The target is RutF, an NADH-dependent FMN reductase from Acetobacteraceae; the sequence shown may be a single domain of the protein.

Target sequence: MQPDDIVVDEQTFVPAELFREAMSRLGAPVTVVATDGPAGRQGLTVSAITSVSDTPPTVLVCLNRSNRSHEAFRRNGVVGISILGRGHDDVAGVFASSRRTPEEKFASGVWRVGKTGAPLLDDAAVTLDCVIEDIRTSGTHDVLFCAVRDIVISDAVAAGLAWCGRTFHHLPFAPLAASLKVENTV

The site combines a hydrophobic patch (target A92, W163 and F168), an acidic pair (D89 and D90) and polar, basic loops (N64–R68 and S97–R100), with R20 and R166 along one edge. The binder is a helical minibinder of 69 residues.

Starting binder: MTIQEFIESLQATDEFKERIYSILDKEPDPREARNIILIYSADFFGEEDEDGEEFEELLEEWVEEKEAQ

Computed backbone of the complex, before any changes:
């Protein structure tokens, strides 16, 4: 008779150290993601963000589940994404702190309340005001799929803050096209 | 205790410790070094981790010492 059960192979994973080294060479924006609502105000520095679609306008953000704030995002259902620029290295450090309370973190910078209720850094390079439409857990992280409801782009911030090679870089923006500037007209 | 002595005592990989030592040694602006270290190490310490709190206190002391020089 036939042998045998076909054993489904277990997954083979690359070593974590090699994976971290490889990912360190992928340039990423430095952002602060923030939420407010029934679970309170929380914020943290992240670099795991990417565009998903422009139709409808959607980004994703990956949050480490070990950070105490991840549950607040789930409960509040909204996320403000503040893309950082030149001059925001200290804000990035403050929101990466494991010891500062939310009150202490939000004392760094000037924060406005978006249409969703999410906190947004007033002088960020870009703010995205989002509703969380789906959350998927993958390994140690939650992937938040964020529908973008409002966008503000600063004309005053000339360079983005990037994370690459495990350090900061400042990358110049092209000037904002005149057709996209907020106009102060009649 | 110096921040170097604290880092050496951590239950952490040599990769992690060596990266932190490199930042402390090579970044000329101590405030920028602190910001880079905080972002790099954010996932290493859990919530309410006493070692994470001591790490950040020692890091701030190191910044203050470097700025006084």
């Amino acid at each position: 008779m036939q042998p045998d059960d076909i054993v489904v192979d277990e997954q083979t994973f690359v070593p974590a150290e090699l994976f971290r080294e490889a990912m360190s060479r992928l340039g990423a924006p430095v952002t602060v993601v923030a939420t407010d609502g029934p679970a309170g105000r929380q914020g943290l520095t992240v670099s795991a963000i990417t565009s998903v679609s422009d139709t409808p306008p959607t980004v994703l953000v990956c949050l480490n589940r070990s950070n105490r704030s991840h549950e607040a995002f789930r409960r509040n259902g909204v996320v403000g994404i503040s893309i950082l620029g030149r001059g925001h290295d200290d804000v990035a450090g403050v929101f990466a702190s494991s010891r500062r309370t939310p009150e202490e973190k939000f004392a760094s910078g000037v924060w406005r309340v978006g249409k969703t209720g999410a906190p947004l850094l007033d002088d960020a390079a870009v703010t995205l005001d989002c509703v969380i439409e789906d959350i998927r857990t993958s390994g140690t992280h939650d992937v938040l799929f964020c529908a973008v409801r409002d966008i503000v782009i600063s004309d005053a911030v000339a360079a983005g803050l990037a994370w690459c090679g495990r350090t900061f870089h400042h990358l110049p923006f092209a000037p904002l096209a005149a057709s996209l500037k907020v106009e102060n007209t009649v | 205790m110096t921040i170097q002595e604290f880092i050496e005592s951590l239950q952490a990989t040599d990769e992690f410790k060596e990266r932190i030592y490199s930042i402390l040694d090579k970044e000329p602006d101590p405030r920028e070094a602190r910001n880079i270290i905080l972002i790099y190490s954010a996932d290493f310490f859990g919530e309410e981790d006493e070692d994470g709190e001591e790490f950040e206190e020692l890091l701030e002391e190191w910044v203050e010492e470097k700025e006084a020089q």

All structures and changes in affinity described here are computed, and none of these binders has been made or assayed. Each design is compared with the template, the best binder up to that point, which is initially the starting sequence. Edits always refer to the binder.

The first design pairs I39L with F45I, both in helix 3, and is expected to leave affinity about the same. L39 keeps the contacts of I39 with target T45, A92, W163 and F168 and also reaches V30 and A96. Binder F45 only grazes target S98, and I45 has no lasting partner. The broader hydrophobic contact brings no net benefit in this pairing, and neither edit is kept.

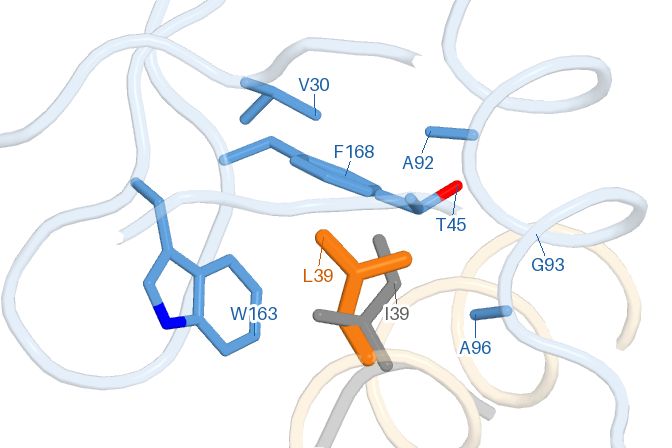
I39L near target V30, T45, A92, A96, W163 and F168, with the old side chain in gray, the new one in orange and target residues in blue. The close-ups each come from a single predicted structure, whose polar contacts are dashed; the text counts only contacts that most of the models share.

L38W, also in helix 3, is expected to reduce affinity. L38 rests against target G93, and the indole extends that contact to V94 and S97. However, binder E15 loses its salt bridge to target R20, and binder R34 approaches the like-charged target R100. The bulky ring may shift the helix at the expense of other contacts, and leucine stays.

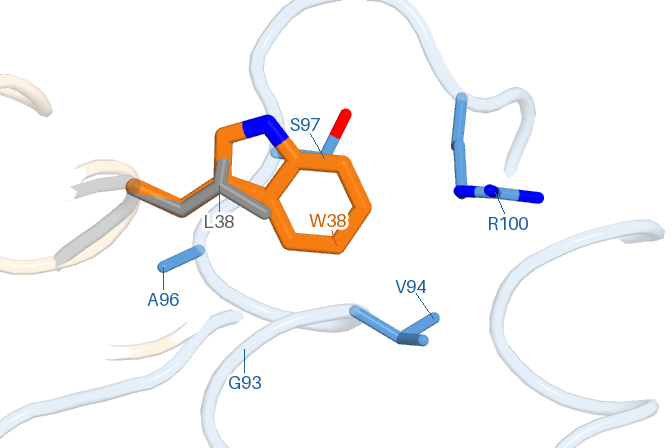
L38W beside target G93, V94 and S97.

With E56H in helix 4, affinity is expected to fall. E56 hydrogen-bonds to target S97 and S98 and forms a salt bridge with R99, whereas histidine merely lies against R99. A new salt bridge from binder E60 to target R100 apparently cannot replace a carboxylate that accepts hydrogen bonds from this basic loop.

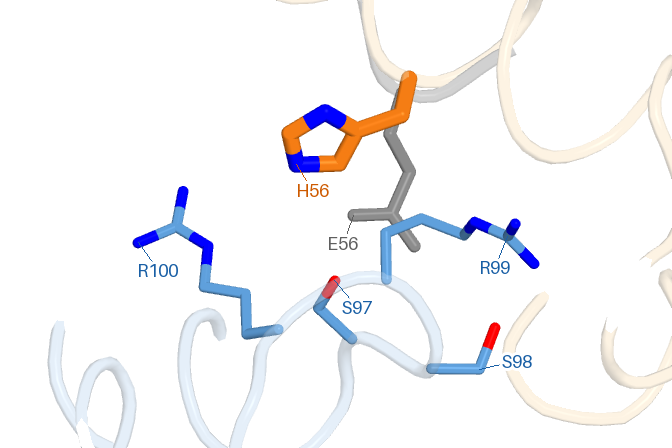
E56H and target S97, S98, R99 and R100.

E47Q, in the loop between helices 3 and 4, is predicted to have little effect on affinity. E47 contacts target N67 and R68 and hydrogen-bonds to the R68 backbone, while Q47 only skims them. These interactions seem to contribute little in the present template, which is retained.

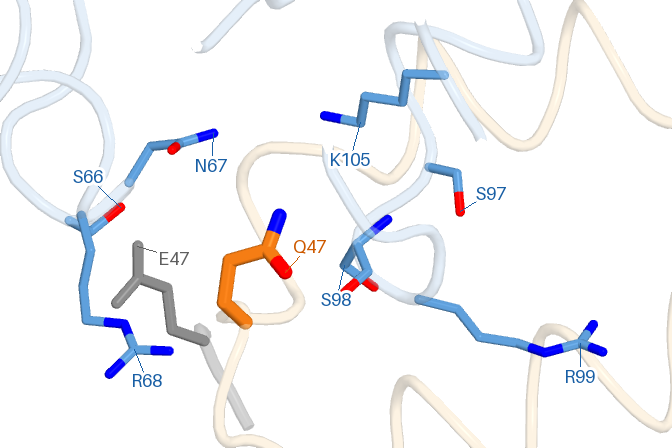
E47Q near target N67, R68 and S98.

No appreciable change in affinity is expected from E53D. In helix 4, E53 lies against target R99 without forming a salt bridge, and the shorter aspartate hardly reaches it. The glutamate contact therefore appears dispensable.

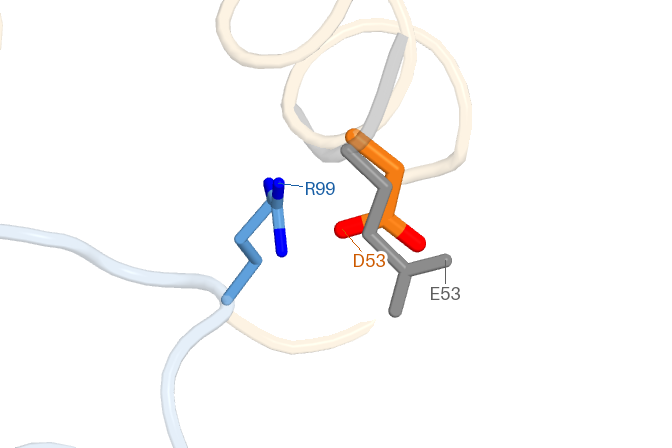
E53D beside target R99.

N35D is expected to reduce affinity. From helix 3, N35 hydrogen-bonds to target D90 and the D89 backbone while contacting G93 and F168. Aspartate occupies much the same space but hydrogen-bonds only to the D90 backbone. The likely cost is the loss of an amide donor, compounded by a negative charge next to two acidic residues.

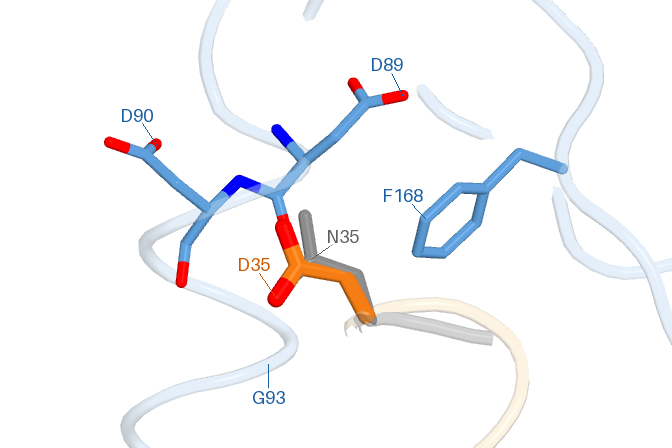
N35D with target D89, D90, G93 and F168.

For E32Q, one turn earlier, predicted affinity is essentially unchanged. Glutamine replaces an unfavorable charge pairing with target D89 by a hydrogen bond and still touches F168. Elsewhere, binder I36 loses contact with target T167 and binder R34 nears target R100, which may offset the local gain. The edit is not kept.

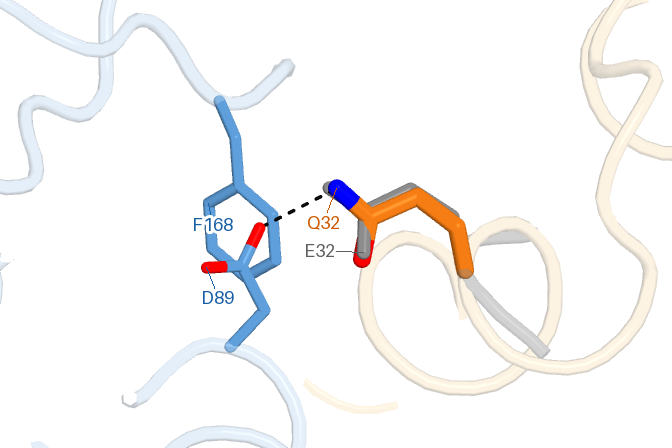
E32Q next to target D89 and F168.

R19T, in helix 2, is expected to enhance affinity. R19 lies against target R166 and hydrogen-bonds to its backbone, whereas threonine makes only glancing contact. No new interaction explains the gain, although removing one of two neighboring positive charges may contribute. This design becomes the template.

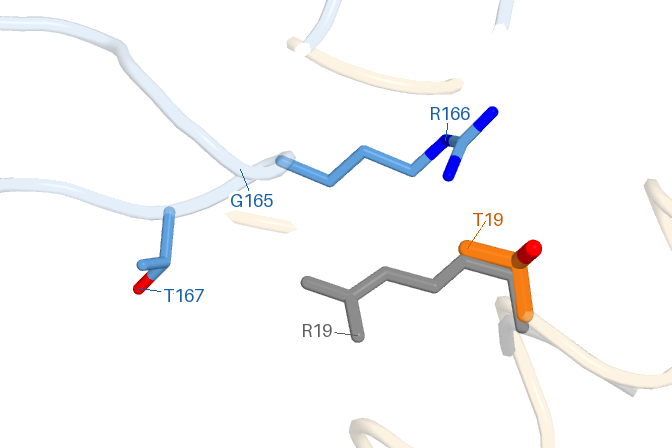
R19T near target G165, R166 and T167.

Together, I39V and E53M are expected to enhance affinity. V39 gives up target T45 but holds A92, W163 and F168, and M53 lies along target S98 as well as R99. The backbones of binder G46 and E47 gain hydrogen bonds to target S98 and N67, respectively, while binder E56 loses one to S98. A smaller residue at 39 and a flexible nonpolar one at 53 may let the intervening loop settle against the target, but their contributions cannot be separated. Both edits join R19T in the template.

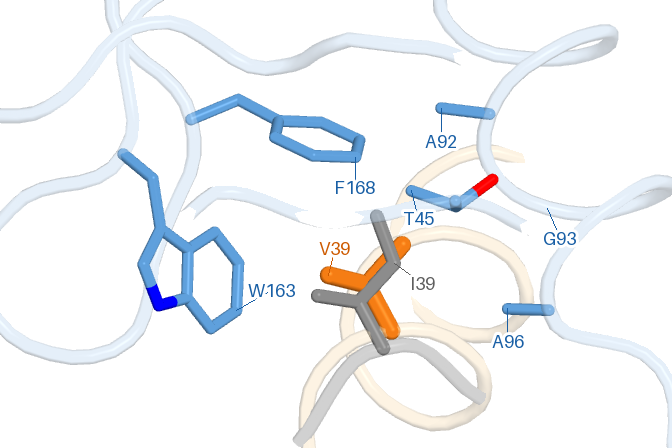
I39V with target T45, A92, W163 and F168.

The charge reversal E8K leaves predicted affinity where it was. Neither side chain at this helix 1 position makes sustained contact with the target, so its charge probably matters little to binding.

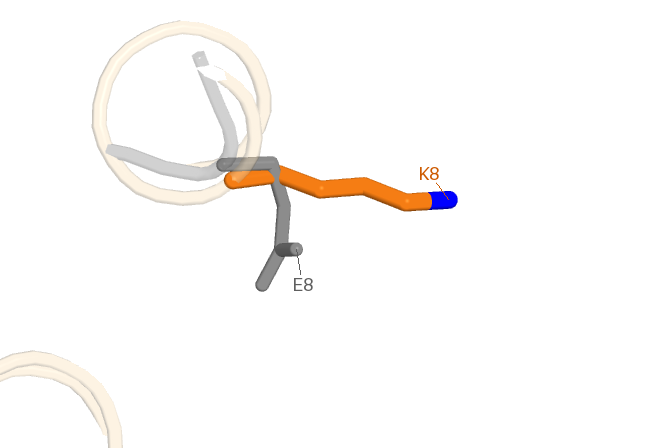
E8K, with no target residue close enough to be drawn.

E32V is expected to be neutral for affinity. Valine removes the charge near target D89 but also withdraws from F168, while binder R34 gains a salt bridge to target D90. As with glutamine, relieving the apparent repulsion gives no net advantage, and E32 remains.

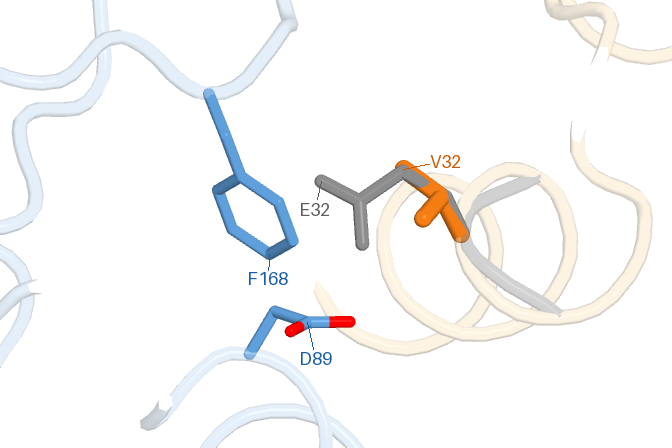
E32V near target D89 and F168.

Little change in affinity is predicted for R31K in helix 3. The edit preserves the positive charge, and neither residue engages the target consistently. The template is unchanged.

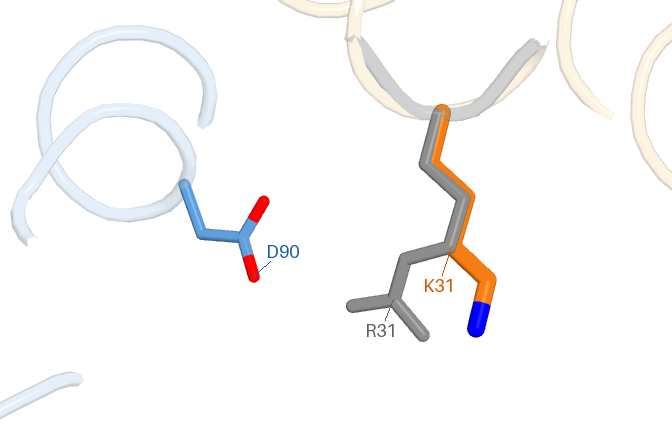
R31K in the vicinity of target D90.

F45E is expected to reduce affinity sharply. F45 only brushes target S98, but the glutamate ends up loosely near R20, T140 and H141, suggesting an altered pose. The backbone hydrogen bonds from binder G46 and E47 to target S98 and N67 disappear. Since isoleucine was tolerated alongside I39L, position 45 may need nonpolar bulk to support the binder's own helix and loop.

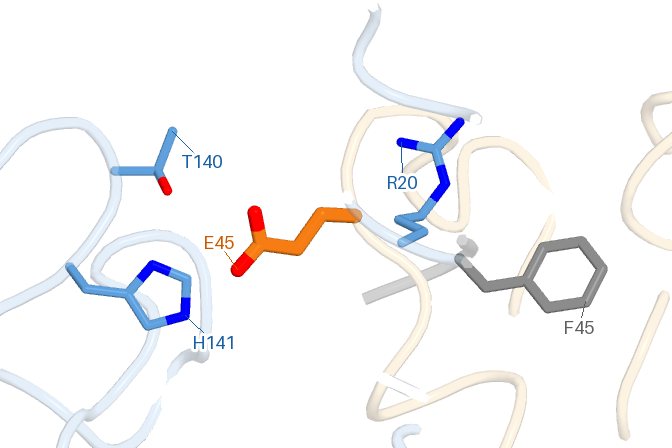
E45 of the F45E design near target R20, T140 and H141, with the old binder laid onto the new pose.

A reduction in affinity is expected for E56Y. The template glutamate hydrogen-bonds to target S97 and the backbones of S98 and R99; tyrosine retains only a contact with R99. Binder G46 and E47 also lose hydrogen bonds to the target. As with histidine, a ring seems a poor substitute for the carboxylate.

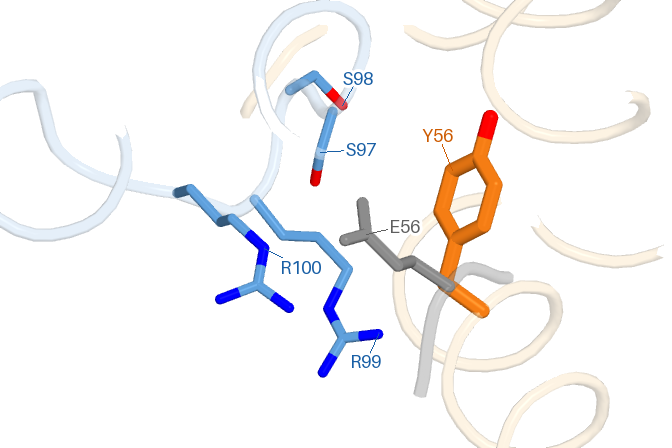
E56Y with target S97, S98, R99 and R100.

Combining F45V with E47L is expected to reduce affinity. In this template, E47 hydrogen-bonds to target N67, R68 and S69 and forms a salt bridge with K105. Leucine sustains none of these, V45 only skims target N64, and binder G46 and E48 lose their bonds to target S98. The loop appears to disengage, although either edit could be responsible. The earlier tolerance of E47Q involved a polar replacement and a less connected loop.

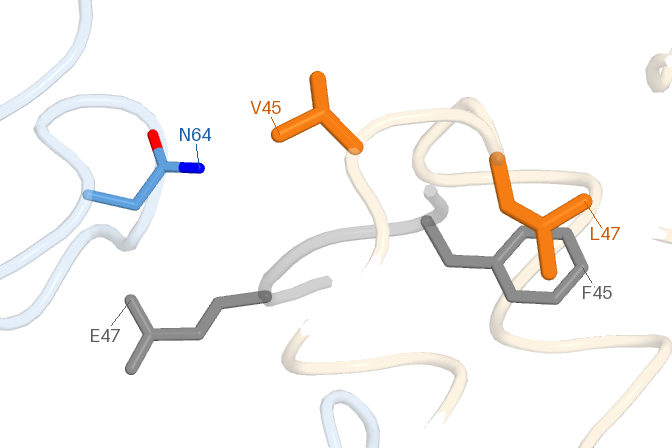
E47L and F45V with target N64, shown with the old binder laid onto the new pose.

I23L in helix 2 is predicted to make no real difference to affinity. Both isomers sit at the margin of target R166, and the accompanying loss of contact between binder T19 and R166 appears to cost little. Isoleucine is retained.

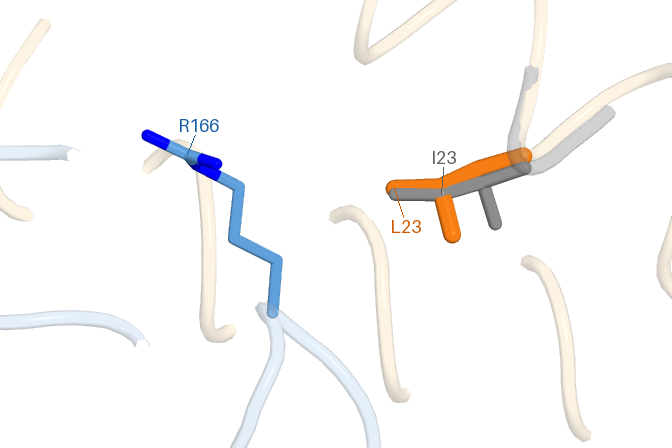
I23L beside target R166.

G52R, in helix 4, is expected to reduce affinity. Glycine scarcely touches target S98, whereas arginine hydrogen-bonds to it and to the A96 backbone. Meanwhile, binder G46 loses its bond to target S98, and binder E47 those to N67 and S69. The long, positive side chain may crowd the binder loop away from an already basic surface.

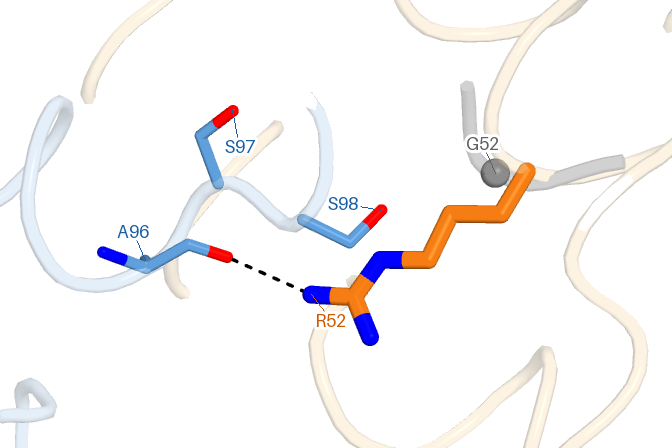
G52R near target A96, S97 and S98.

The double edit N35L and E48Q is expected to reduce affinity. L35 touches target D89 and D90 but cannot hydrogen-bond to them through its side chain, and it leaves G93 and F168. In the loop, Q48 exchanges a salt bridge with target R68 for hydrogen bonds to the R99 and R100 backbones. The edits are not separated, but the result agrees with N35D in suggesting a need for a donor at 35.

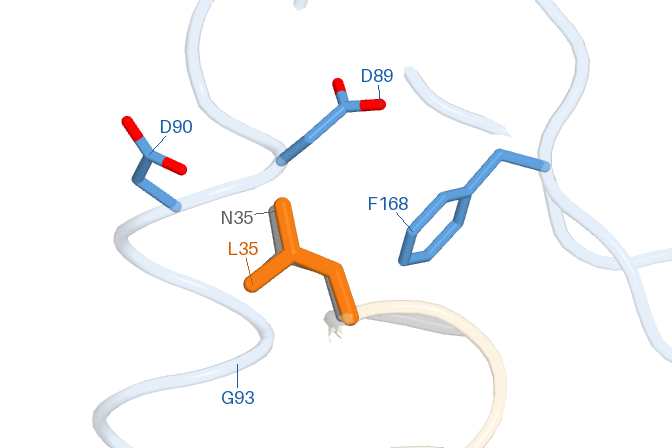
N35L with target D89, D90, G93 and F168.

The best design overall carries R19T, I39V and E53M. Its interface is predicted with confidence, and the three edits together are expected to enhance affinity greatly over the starting binder.

Final binder: MTIQEFIESLQATDEFKETIYSILDKEPDPREARNIILVYSADFFGEEDEDGMEFEELLEEWVEEKEAQ

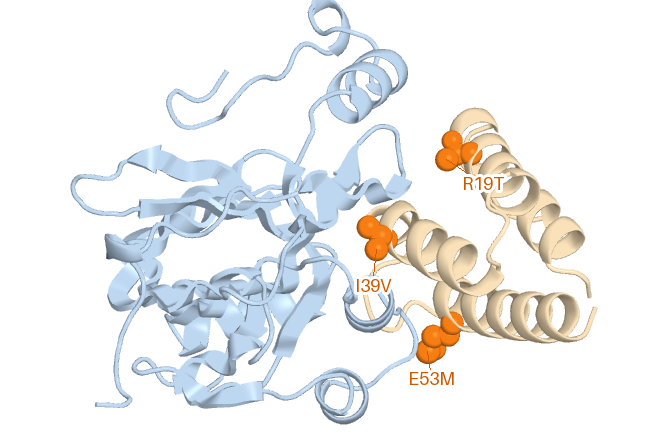
The final complex, with the target in pale blue, the binder in pale orange and side chains that differ from the start as orange spheres.

For this target, the predictions favor a hydrophobic helix face with specific polar anchors around it. Binder I36, V39 and Y40 cover the patch around target W163, and L38 rests on G93. Position 35 suits a neutral amide facing target D89 and D90, and position 56 a carboxylate facing S97–R99. The binder loop at 46–48 lies close to both basic target loops, with glutamates pairing with K105 and R68. Threonine is preferred to arginine at 19, beside target R166, and valine at 39 is favored in combination with methionine at 53.

The predictions disfavor tryptophan at 38, arginine at 52, rings at 56, an acid at 35 and, most strongly, an acid in place of the nonpolar residue at 45. Positions 8, 23, 31 and 32 tolerate the edits tried. Additional contacts at one position are not expected to help when they come at the cost of the loop's hydrogen bonds.